# Interface report: a minibinder against the AAA domain-containing protein of Paenibacillus

The target is an AAA domain-containing protein from Paenibacillus.

Target sequence: MIILISGNSCTGKTYMSQQLLEKYKIPYLLVDHLKMGLYRGVNNIGFTPLDSNEVIGEKLWPILKGIIMTNIENDQNIIIEGCYILPHHTKDIEKPYSDHVFQYFSDFRQIILGIIFNQRLKPIEMQ

Starting design: PKASDEEIKELVDDFKSVIDELGLDPEEVEKILKKYGKKLSSSDVVMLLILIIIAKENGKDADEPAEAFAKYLNN

Backbone model:
């Protein structure tokens, strides 16, 4: 199963709950990390980090779609989070793959951080 | 392997603070996970709980994503 979390903001510095991700083996992909990896690693990728979400989103989507389809084919769950997943992108996913994809617009990172603090009963300083 | 009742309870306990903050009842969430998740792997039950949390944050009923997920996995 694929959960796509589309944010309204690319502000980007959200801490993931490492302890819960590790405990429950939750695969998690930050689209910002994929974006920066492609920008730095691929000559003429066709965008810069200063481009609009639409420009970057259109360039990233074929790669993200490939990742989604590969996870589905391997029966692997994953959460994919980023502001570059635009509302029209998931319409490009055909059956039977589309039956595996659940998309939401959420600030899910704040919920995960809330779980970390409450589970540990200790504040963790955020960067 | 299929998730045990103990694994489901531990999972709900780990997420209890978020469940409470969203106005969900942890016991009702546990019942939903047991009802729809009894044929699911432990990893799939975790994903179902995450869907319920995200759907509630988006103003949706917790049963809607649970039903859709369970139908998908049981087909």
């Amino acid at each position: 199963m694929i959960i796509l979390i589309s944010g309204n903001s690319c502000t980007g510095k959200t801490y993931m709950s490492q302890q819960l991700l590790e405990k429950y083996k939750i695969p998690y992909l930050l689209v910002d990390h994929l974006k920066m990896g492609l920008y730095r690693g691929v000559n003429n990728i066709g965008f810069t980090p200063l481009d609009s979400n639409e420009v970057i989103g259109e360039k990233l989507w074929p790669i993200l779609k490939g990742i989604i389809m590969t996870n589905i084919e391997n029966d692997q769950n994953i959460i994919i989070e980023g502001c570059y997943i635009l509302p029209h992108h998931t319409k490009d996913i055909e059956k039977p793959y589309s039956d595996h994809v659940f998309q939401y617009f959420s600030d899910f990172r704040q919920i995960i951080l809330g779980i970390i603090f409450n589970q540990r009963l200790k504040p963790i300083e955020m960067q | 392997p299929k998730a045990s009742d103990e694994e489901i309870k531990e999972l709900v306990d780990d997420f209890k603070s978020v469940i409470d903050e969203l106005g969900l009842d942890p016991e009702e969430v546990e019942k939903i996970l047991k009802k729809y998740g009894k044929k699911l792997s432990s990893s799939d039950v975790v994903m179902l709980l995450i869907l319920i949390i995200i759907a509630k944050e988006n103003g949706k009923d917790a049963d809607e994503p649970a039903e859709a997920f369970a139908k998908y996995l049981n087909n």

The structures and outcomes below are all computed, not measured, and real binding could turn out differently.

## Helices 1, 3 and 4 over the target's strands

The first mutant carried three edits: L51V in helix 3, and P65Q and Y72I in helix 4. It ranked far better than the parent sequence, which here was the starting design. L51 had lain against the target's M1, I3, F102 and Y104, while V51 kept only I3. P65 had grazed Y104; Q65 hydrogen bonded to it and lay against it. Y72 had touched D99 and H100 with a hydrogen bond to H100; I72 lost that bond but added contact with M1. The polar glutamine probably suited Y104 better than proline, though the edits arrived together and none can be credited alone. All three were carried forward.

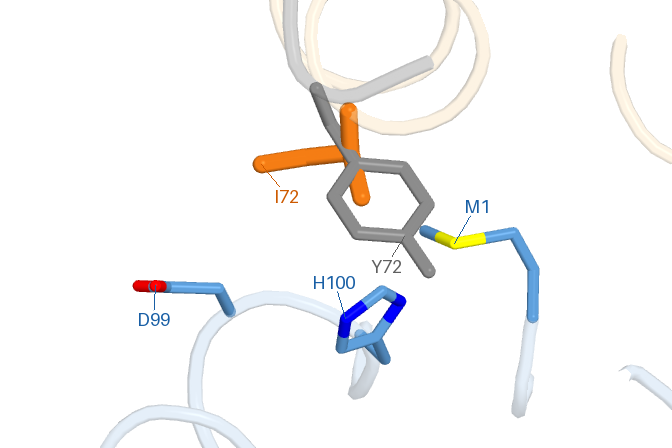
Close-up of Y72I with the target's M1, D99 and H100; the old side chain is gray, the new one orange and the target's residues blue. In every panel, a dashed line is a polar contact in that particular model; the description keeps to bonds found in a majority of the models.

The next mutant combined V18M in helix 1 with D44E at helix 3. It came out far behind in the prediction, and the parent sequence stayed. V18 had rested on the target's I111, whereas M18 moved to M16. D44 had hydrogen bonded to the target's N77, and E44 held no lasting contact. Glutamate has the same charge as aspartate but is longer, so size may be what cost the bond. The share owed to V18M is unknown.

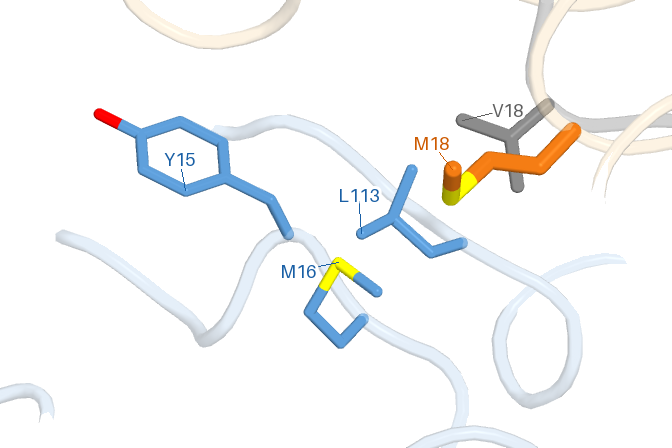
Close-up of V18M, with the old binder laid onto the new pose and the target's Y15, M16 and L113 drawn.

## Position 54, facing I5 and Y104

I54L changed a single residue in helix 3. Computed binding went up, and the edit joined the parent sequence. I54 had touched the target's I5, Y104 and F108; L54 kept the first two and let F108 go, while the neighboring V51 gained contact with F102. Both side chains are greasy and equal in size, so the difference presumably lies in their shape. The contacts alone do not settle why leucine was preferred.

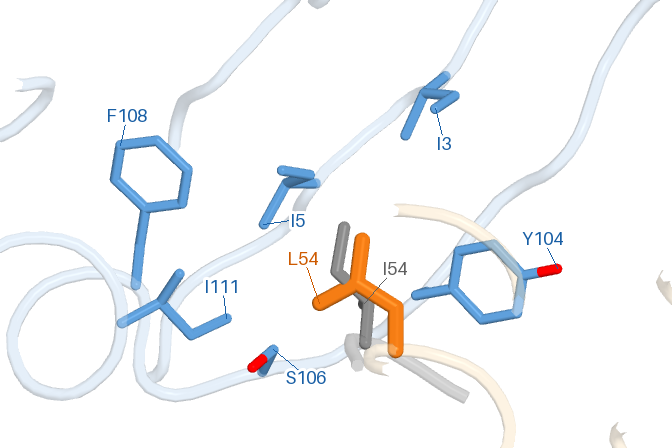
Close-up of I54L with the target's I3, I5, Y104, S106, F108 and I111.

L54T then put a smaller, partly polar side chain at the same place. It was disfavored by the calculation, and leucine remained. T54 still lay against the target's Y104 but no longer reached I5, and V51 lost F102. The likely reason is that threonine offers less greasy surface to this apolar patch.

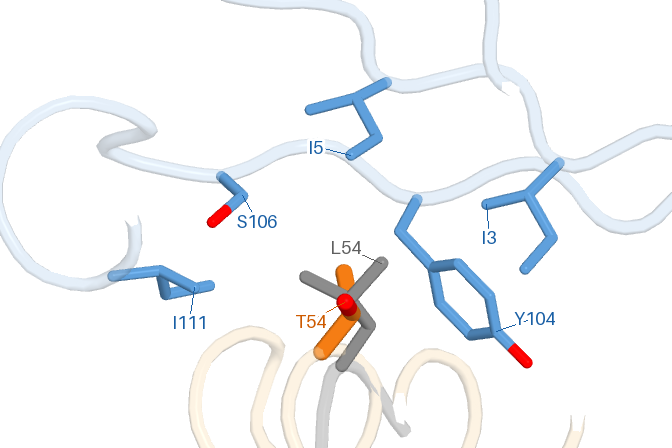
Close-up of L54T with the target's I3, I5, Y104, S106 and I111.

Another mutant paired D44E with L54I, which restored the original residue at position 54. It ranked far worse than the parent sequence, so neither edit was kept. I54 regained the target's F108 alongside I5 and Y104, but M47 and I50 both lost I3, and V51 lost F102. E44 made only marginal contact with N77, where D44 had hydrogen bonded. The loss of that bond, seen before with D44E, may have contributed, but this mutant does not separate it from the change at 54.

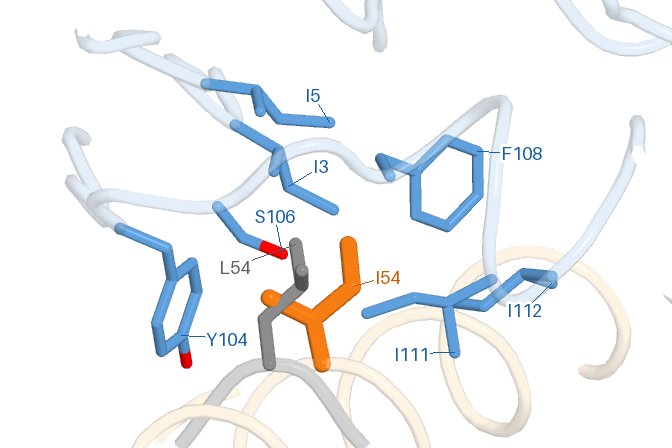
Close-up of L54I with the target's I3, I5, Y104, S106, F108, I111 and I112.

## Helix 1 and the rim of helix 4

F15I in helix 1 came together with L73H near the end of helix 4. Computed binding went down by a large margin, and the parent sequence was unchanged. F15 had no lasting target contact in this parent, and I15 only grazed I115. H73 stayed against the target's M1, as L73 had. Elsewhere, D14 lost its packing against Y24 and A55 lost Y104. Histidine is more polar than leucine and may suit M1 less well, but the contacts do not explain so large a drop.

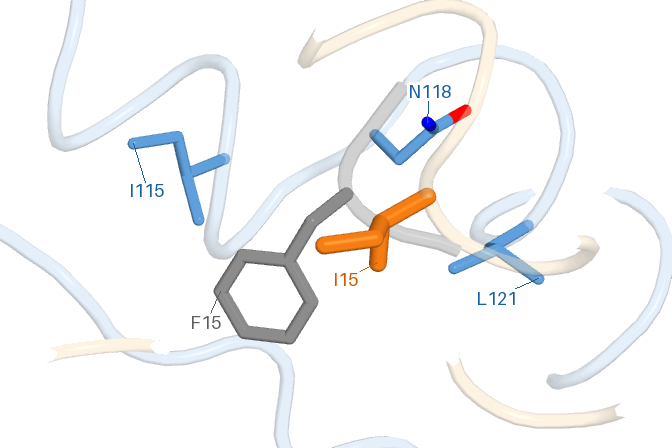
Close-up of F15I with the target's I115, N118 and L121.

## Helix 3 and its neighbors at Y104

The following mutant carried L11M in helix 1, L54H in helix 3 and K60E in the loop after it. It came out behind in the prediction, and L11, L54 and K60 were retained. M11 held the target's Y24 just as L11 had, and E60 held Y104 as K60 had. H54 reached further than L54, touching I5, Y15, Y104 and F108 and hydrogen bonding to Y15. Meanwhile V51 lost F102 and I72 lost D99. A polar histidine in a mostly greasy patch is one plausible cost, but the three edits cannot be told apart.

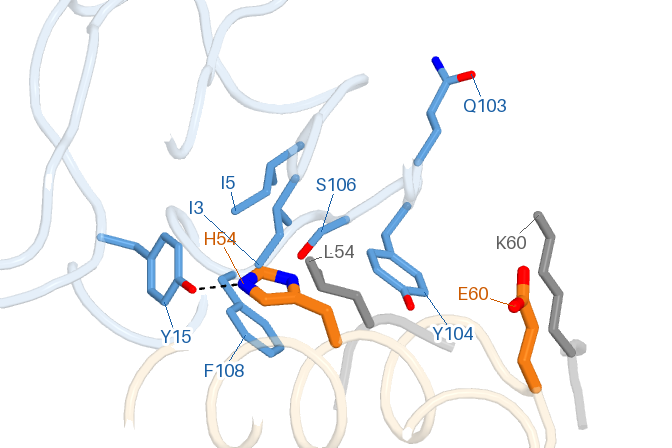
Close-up of L54H and K60E with the target's I3, I5, Y15, Q103, Y104, S106 and F108.

D13S in helix 1 was joined by I50F in helix 3. This mutant ranked level with the parent sequence, which was kept. Neither D13 nor S13 held the target. I50 had lain against the target's I3 and I79; F50 gave up I3, kept I79 and added I26 and F108. K60 lost Y104 in the same model. Phenylalanine is bulkier but still greasy, which may be why the exchange roughly balanced.

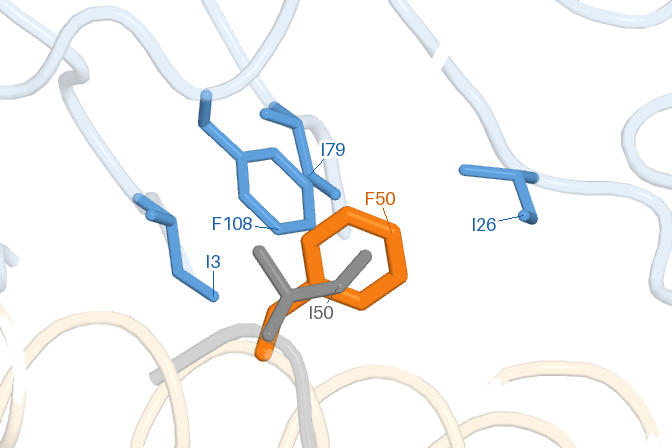
Close-up of I50F with the target's I3, I26, I79 and F108.

L54K and F69H, in helices 3 and 4, were tried as a pair. The calculation strongly disfavored them, and both were dropped. K54 lay against the target's I5, Y15 and Y104 and hydrogen bonded to S106. H69 kept M1 and F102 and gained Y104, including a hydrogen bond. Yet the whole binder shifted in the model, and V51, A55 and K60 lost contacts they had held. Placing a charged lysine against apolar residues is a likely penalty, despite the new bonds, though F69H may share the blame.

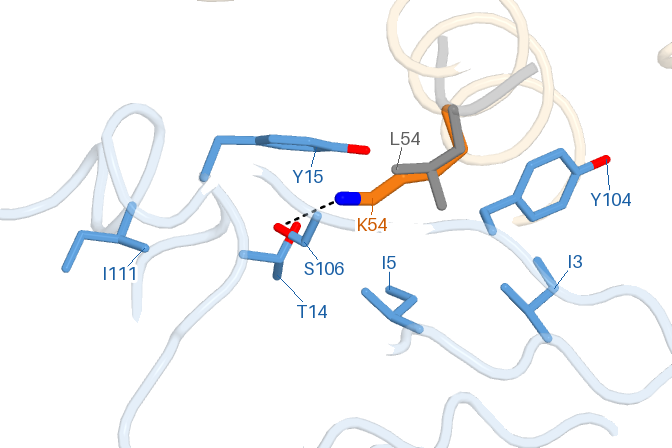
Close-up of L54K with the target's I3, I5, T14, Y15, Y104, S106 and I111.

The next mutant carried F15L in helix 1 with E57R and N58S in helix 3. It ranked worse than the parent sequence, and none of the three was adopted. L15 gained the target's I115, where F15 had held nothing. E57 had hydrogen bonded to S106; R57 lay against I111 instead. N58 had touched Y104 and F105 and hydrogen bonded to the backbone of F105, and S58 kept only a trace of contact with Y104. E10 also lost its salt bridge with K23. Serine's shorter side chain may explain the missing backbone bond, but not which edit mattered most.

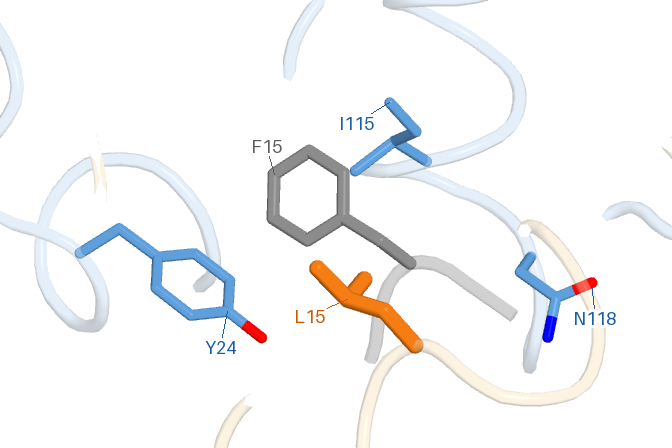
Close-up of F15L with the target's Y24, I115 and N118.

D13Y in helix 1 was combined with V46M and E57S in helix 3. This mutant came out far behind in the prediction, leaving the parent sequence in place. Y13, like D13, held no target residue. M46 stayed against the target's Y24 and I26, as V46 had, while S57 lost the hydrogen bond E57 had made to S106. The binder also shifted, and the salt bridges from E10 and D14 to K23 disappeared, along with D14's hydrogen bond to Y24. Losing those opposite-charge pairings probably hurt, but no single edit can be held responsible.

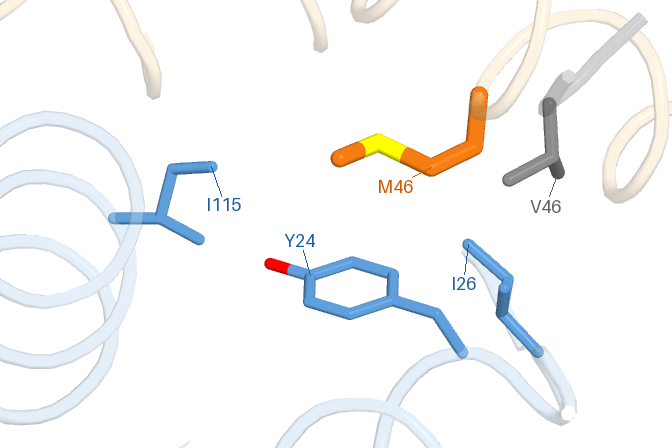
Close-up of V46M with the target's Y24, I26 and I115.

L54F in helix 3 accompanied I72L in helix 4. Computed binding went down, and both positions kept their parent residues. F54 touched the target's I5 and Y104, just as L54 had. L72 held M1 but exchanged D99 and H100 for F102, and V51 lost F102. Phenylalanine's larger ring may crowd position 54, but I72L changed more of its own contacts and could equally be involved.

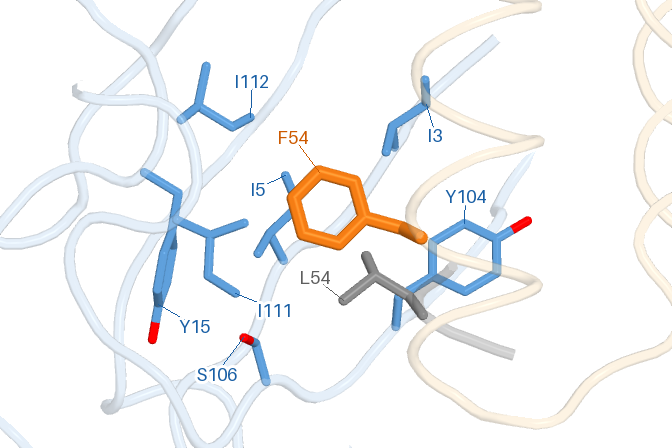
Close-up of L54F with the target's I3, I5, Y15, Y104, S106, I111 and I112.

## Positions 17 and 47, at the edge and over the strands

S17Y changed one residue in helix 1. It was neither favored nor disfavored by the calculation, and serine stayed. S17 had only brushed the target's F117, while Y17 lay firmly against it. Two aromatic rings can pack well, but the added contact seems to have brought little predicted benefit here.

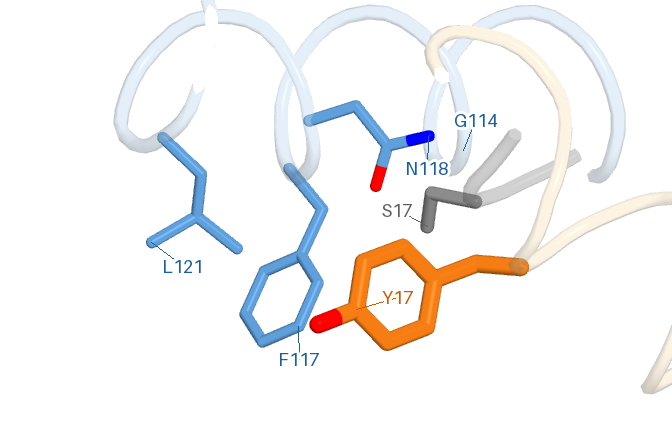
Close-up of S17Y with the target's G114, F117, N118 and L121.

M47Y was also made alone, in helix 3. It ranked worse than the parent sequence, so methionine was retained. M47 had covered the target's I3, N77, I78 and I79; Y47 gave up I78 and took on I26. The neighbors changed too: I50 lost I3, V51 lost F102 and A55 lost Y104. The bulkier, more polar tyrosine may have disturbed the greasy contacts around it.

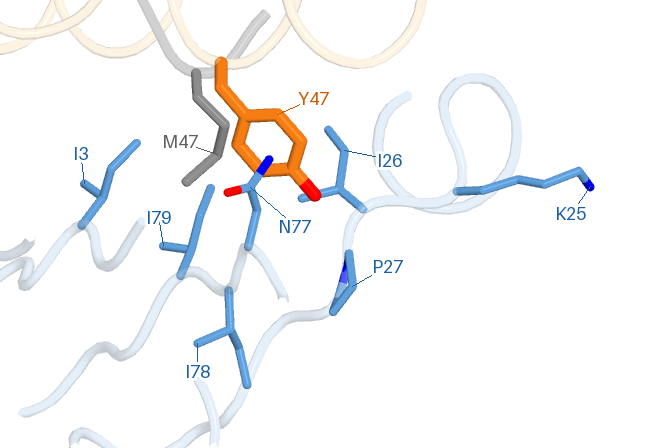
Close-up of M47Y with the target's I3, K25, I26, P27, N77, I78 and I79.

## The outer faces of helices 1 and 4

S17A in helix 1 was paired with L73A in helix 4. The pair came out ahead in the prediction, and both edits became part of the parent sequence. S17's faint touch on the target's F117 vanished with alanine. L73 had lain against M1, and A73 only skimmed it, while Q65 packed against Y104 again. Shedding exposed greasy surface at 73 might help, but the contacts do not explain the gain, nor do they divide it between the edits.

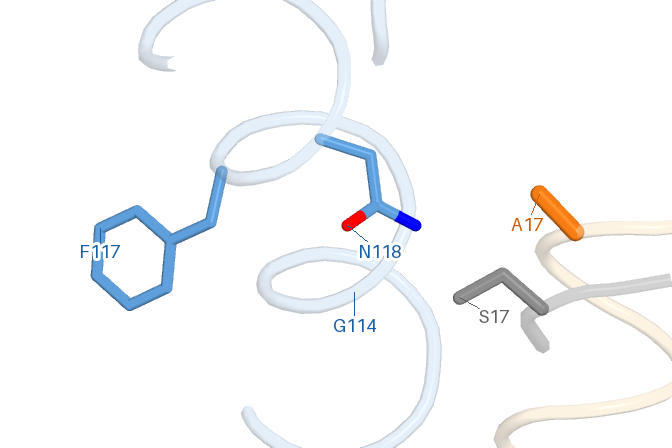
Close-up of S17A with the target's G114, F117 and N118.

F69V shortened a side chain in helix 4. It ranked about the same as the parent sequence, and phenylalanine was kept. V69 still lay against the target's M1 and F102. Nearby, M47 gained M1 and I72 gained F102, while V51 lost F102. Valine is smaller but still greasy, which is probably enough at this spot.

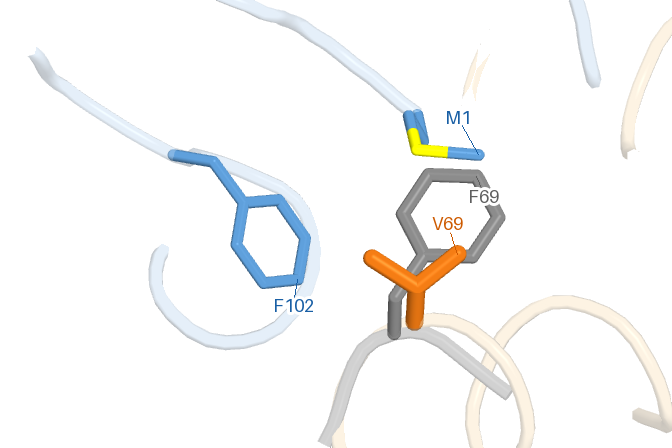
Close-up of F69V with the target's M1 and F102.

V18I in helix 1 came with A55S in helix 3. Computed binding hardly moved, and the parent sequence stood. V18 had no lasting contact in this parent, and I18 only grazed the target's L20 and I111. A55 had lain against Y104; S55 hydrogen bonded to it instead, while Q65 lost its packing there. Serine's polar group may have offset the lost packing.

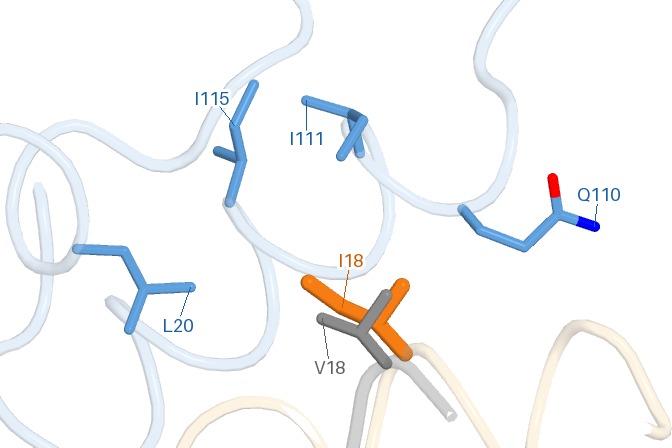
Close-up of V18I with the target's L20, Q110, I111 and I115.

L11I was a lone edit in helix 1. It ranked level with the parent sequence, and leucine remained. Both L11 and I11 lay against the target's Y24, and M47 gained M1. The two side chains are equal in size and similarly greasy, which likely accounts for the match.

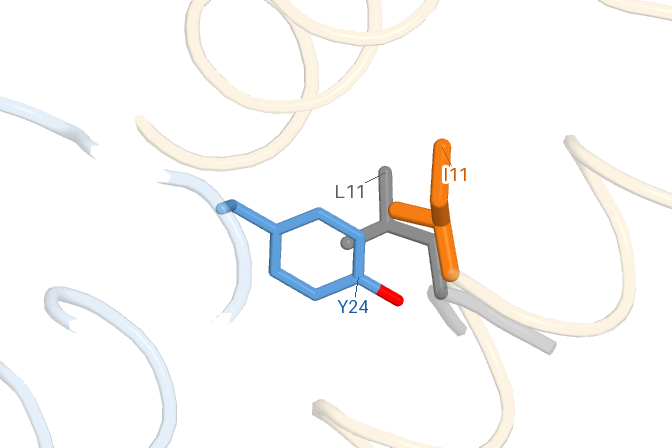
Close-up of L11I with the target's Y24.

D13N and K16R in helix 1 were joined by D44N at helix 3. The mutant showed no real change in the prediction, and the edits were not kept. Positions 13 and 16 held no target residue before or after. N44 hydrogen bonded to the target's N77, as D44 had. This suggests that the bond needs a polar side chain of this size more than a negative charge.

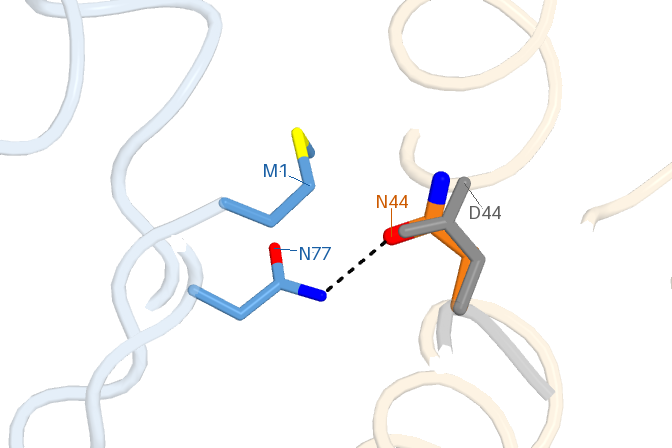
Close-up of D44N with the target's M1 and N77.

## The complete interface

The best design overall was the S17A/L73A mutant, which also carried L51V, I54L, P65Q and Y72I. It ranked far better than the starting design, and its modelled interface was confident.

Final design: PKASDEEIKELVDDFKAVIDELGLDPEEVEKILKKYGKKLSSSDVVMLLIVIILAKENGKDADEQAEAFAKIANN

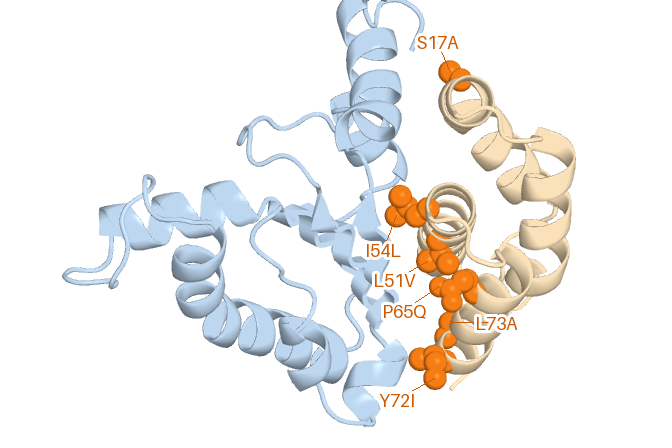
The whole final complex, with the target pale blue, the binder pale orange and the side chains that differ from the start shown as orange spheres.

## What this target wants from a binder

The predictions favor a greasy helix 3 over the target's strands. M47, I50, V51 and L54 cover I3, I5, I79, F102 and Y104 between them. Position 54 is the most thoroughly tested: leucine outranked isoleucine and threonine in single edits, and mutants with histidine, lysine or phenylalanine there also fell behind, though each carried other edits. Methionine was preferred to tyrosine at 47, while position 50 appeared to accept phenylalanine.

Around this patch, polar groups need specific partners. At 44, a short side chain, aspartate or asparagine, keeps the hydrogen bond to the target's N77; both mutants with glutamate fell far behind, always in company. N58 bonds to the backbone of F105, and Q65 bonds to Y104. E10 and D14 pair with the positive K23; neither was edited, but both salt bridges were missing from one mutant that ranked far worse.

At the edges, a greasy residue at 11 suits Y24, with leucine and isoleucine equivalent. Position 69 takes phenylalanine or valine against M1 and F102, and isoleucine at 72 sits in the best design. Position 17 tolerated tyrosine without benefit.

The predictions advise against lengthening the acid at 44, placing charge or extra polarity at 54, and trusting a new contact by itself: several mutants gained contacts or hydrogen bonds and still ranked worse.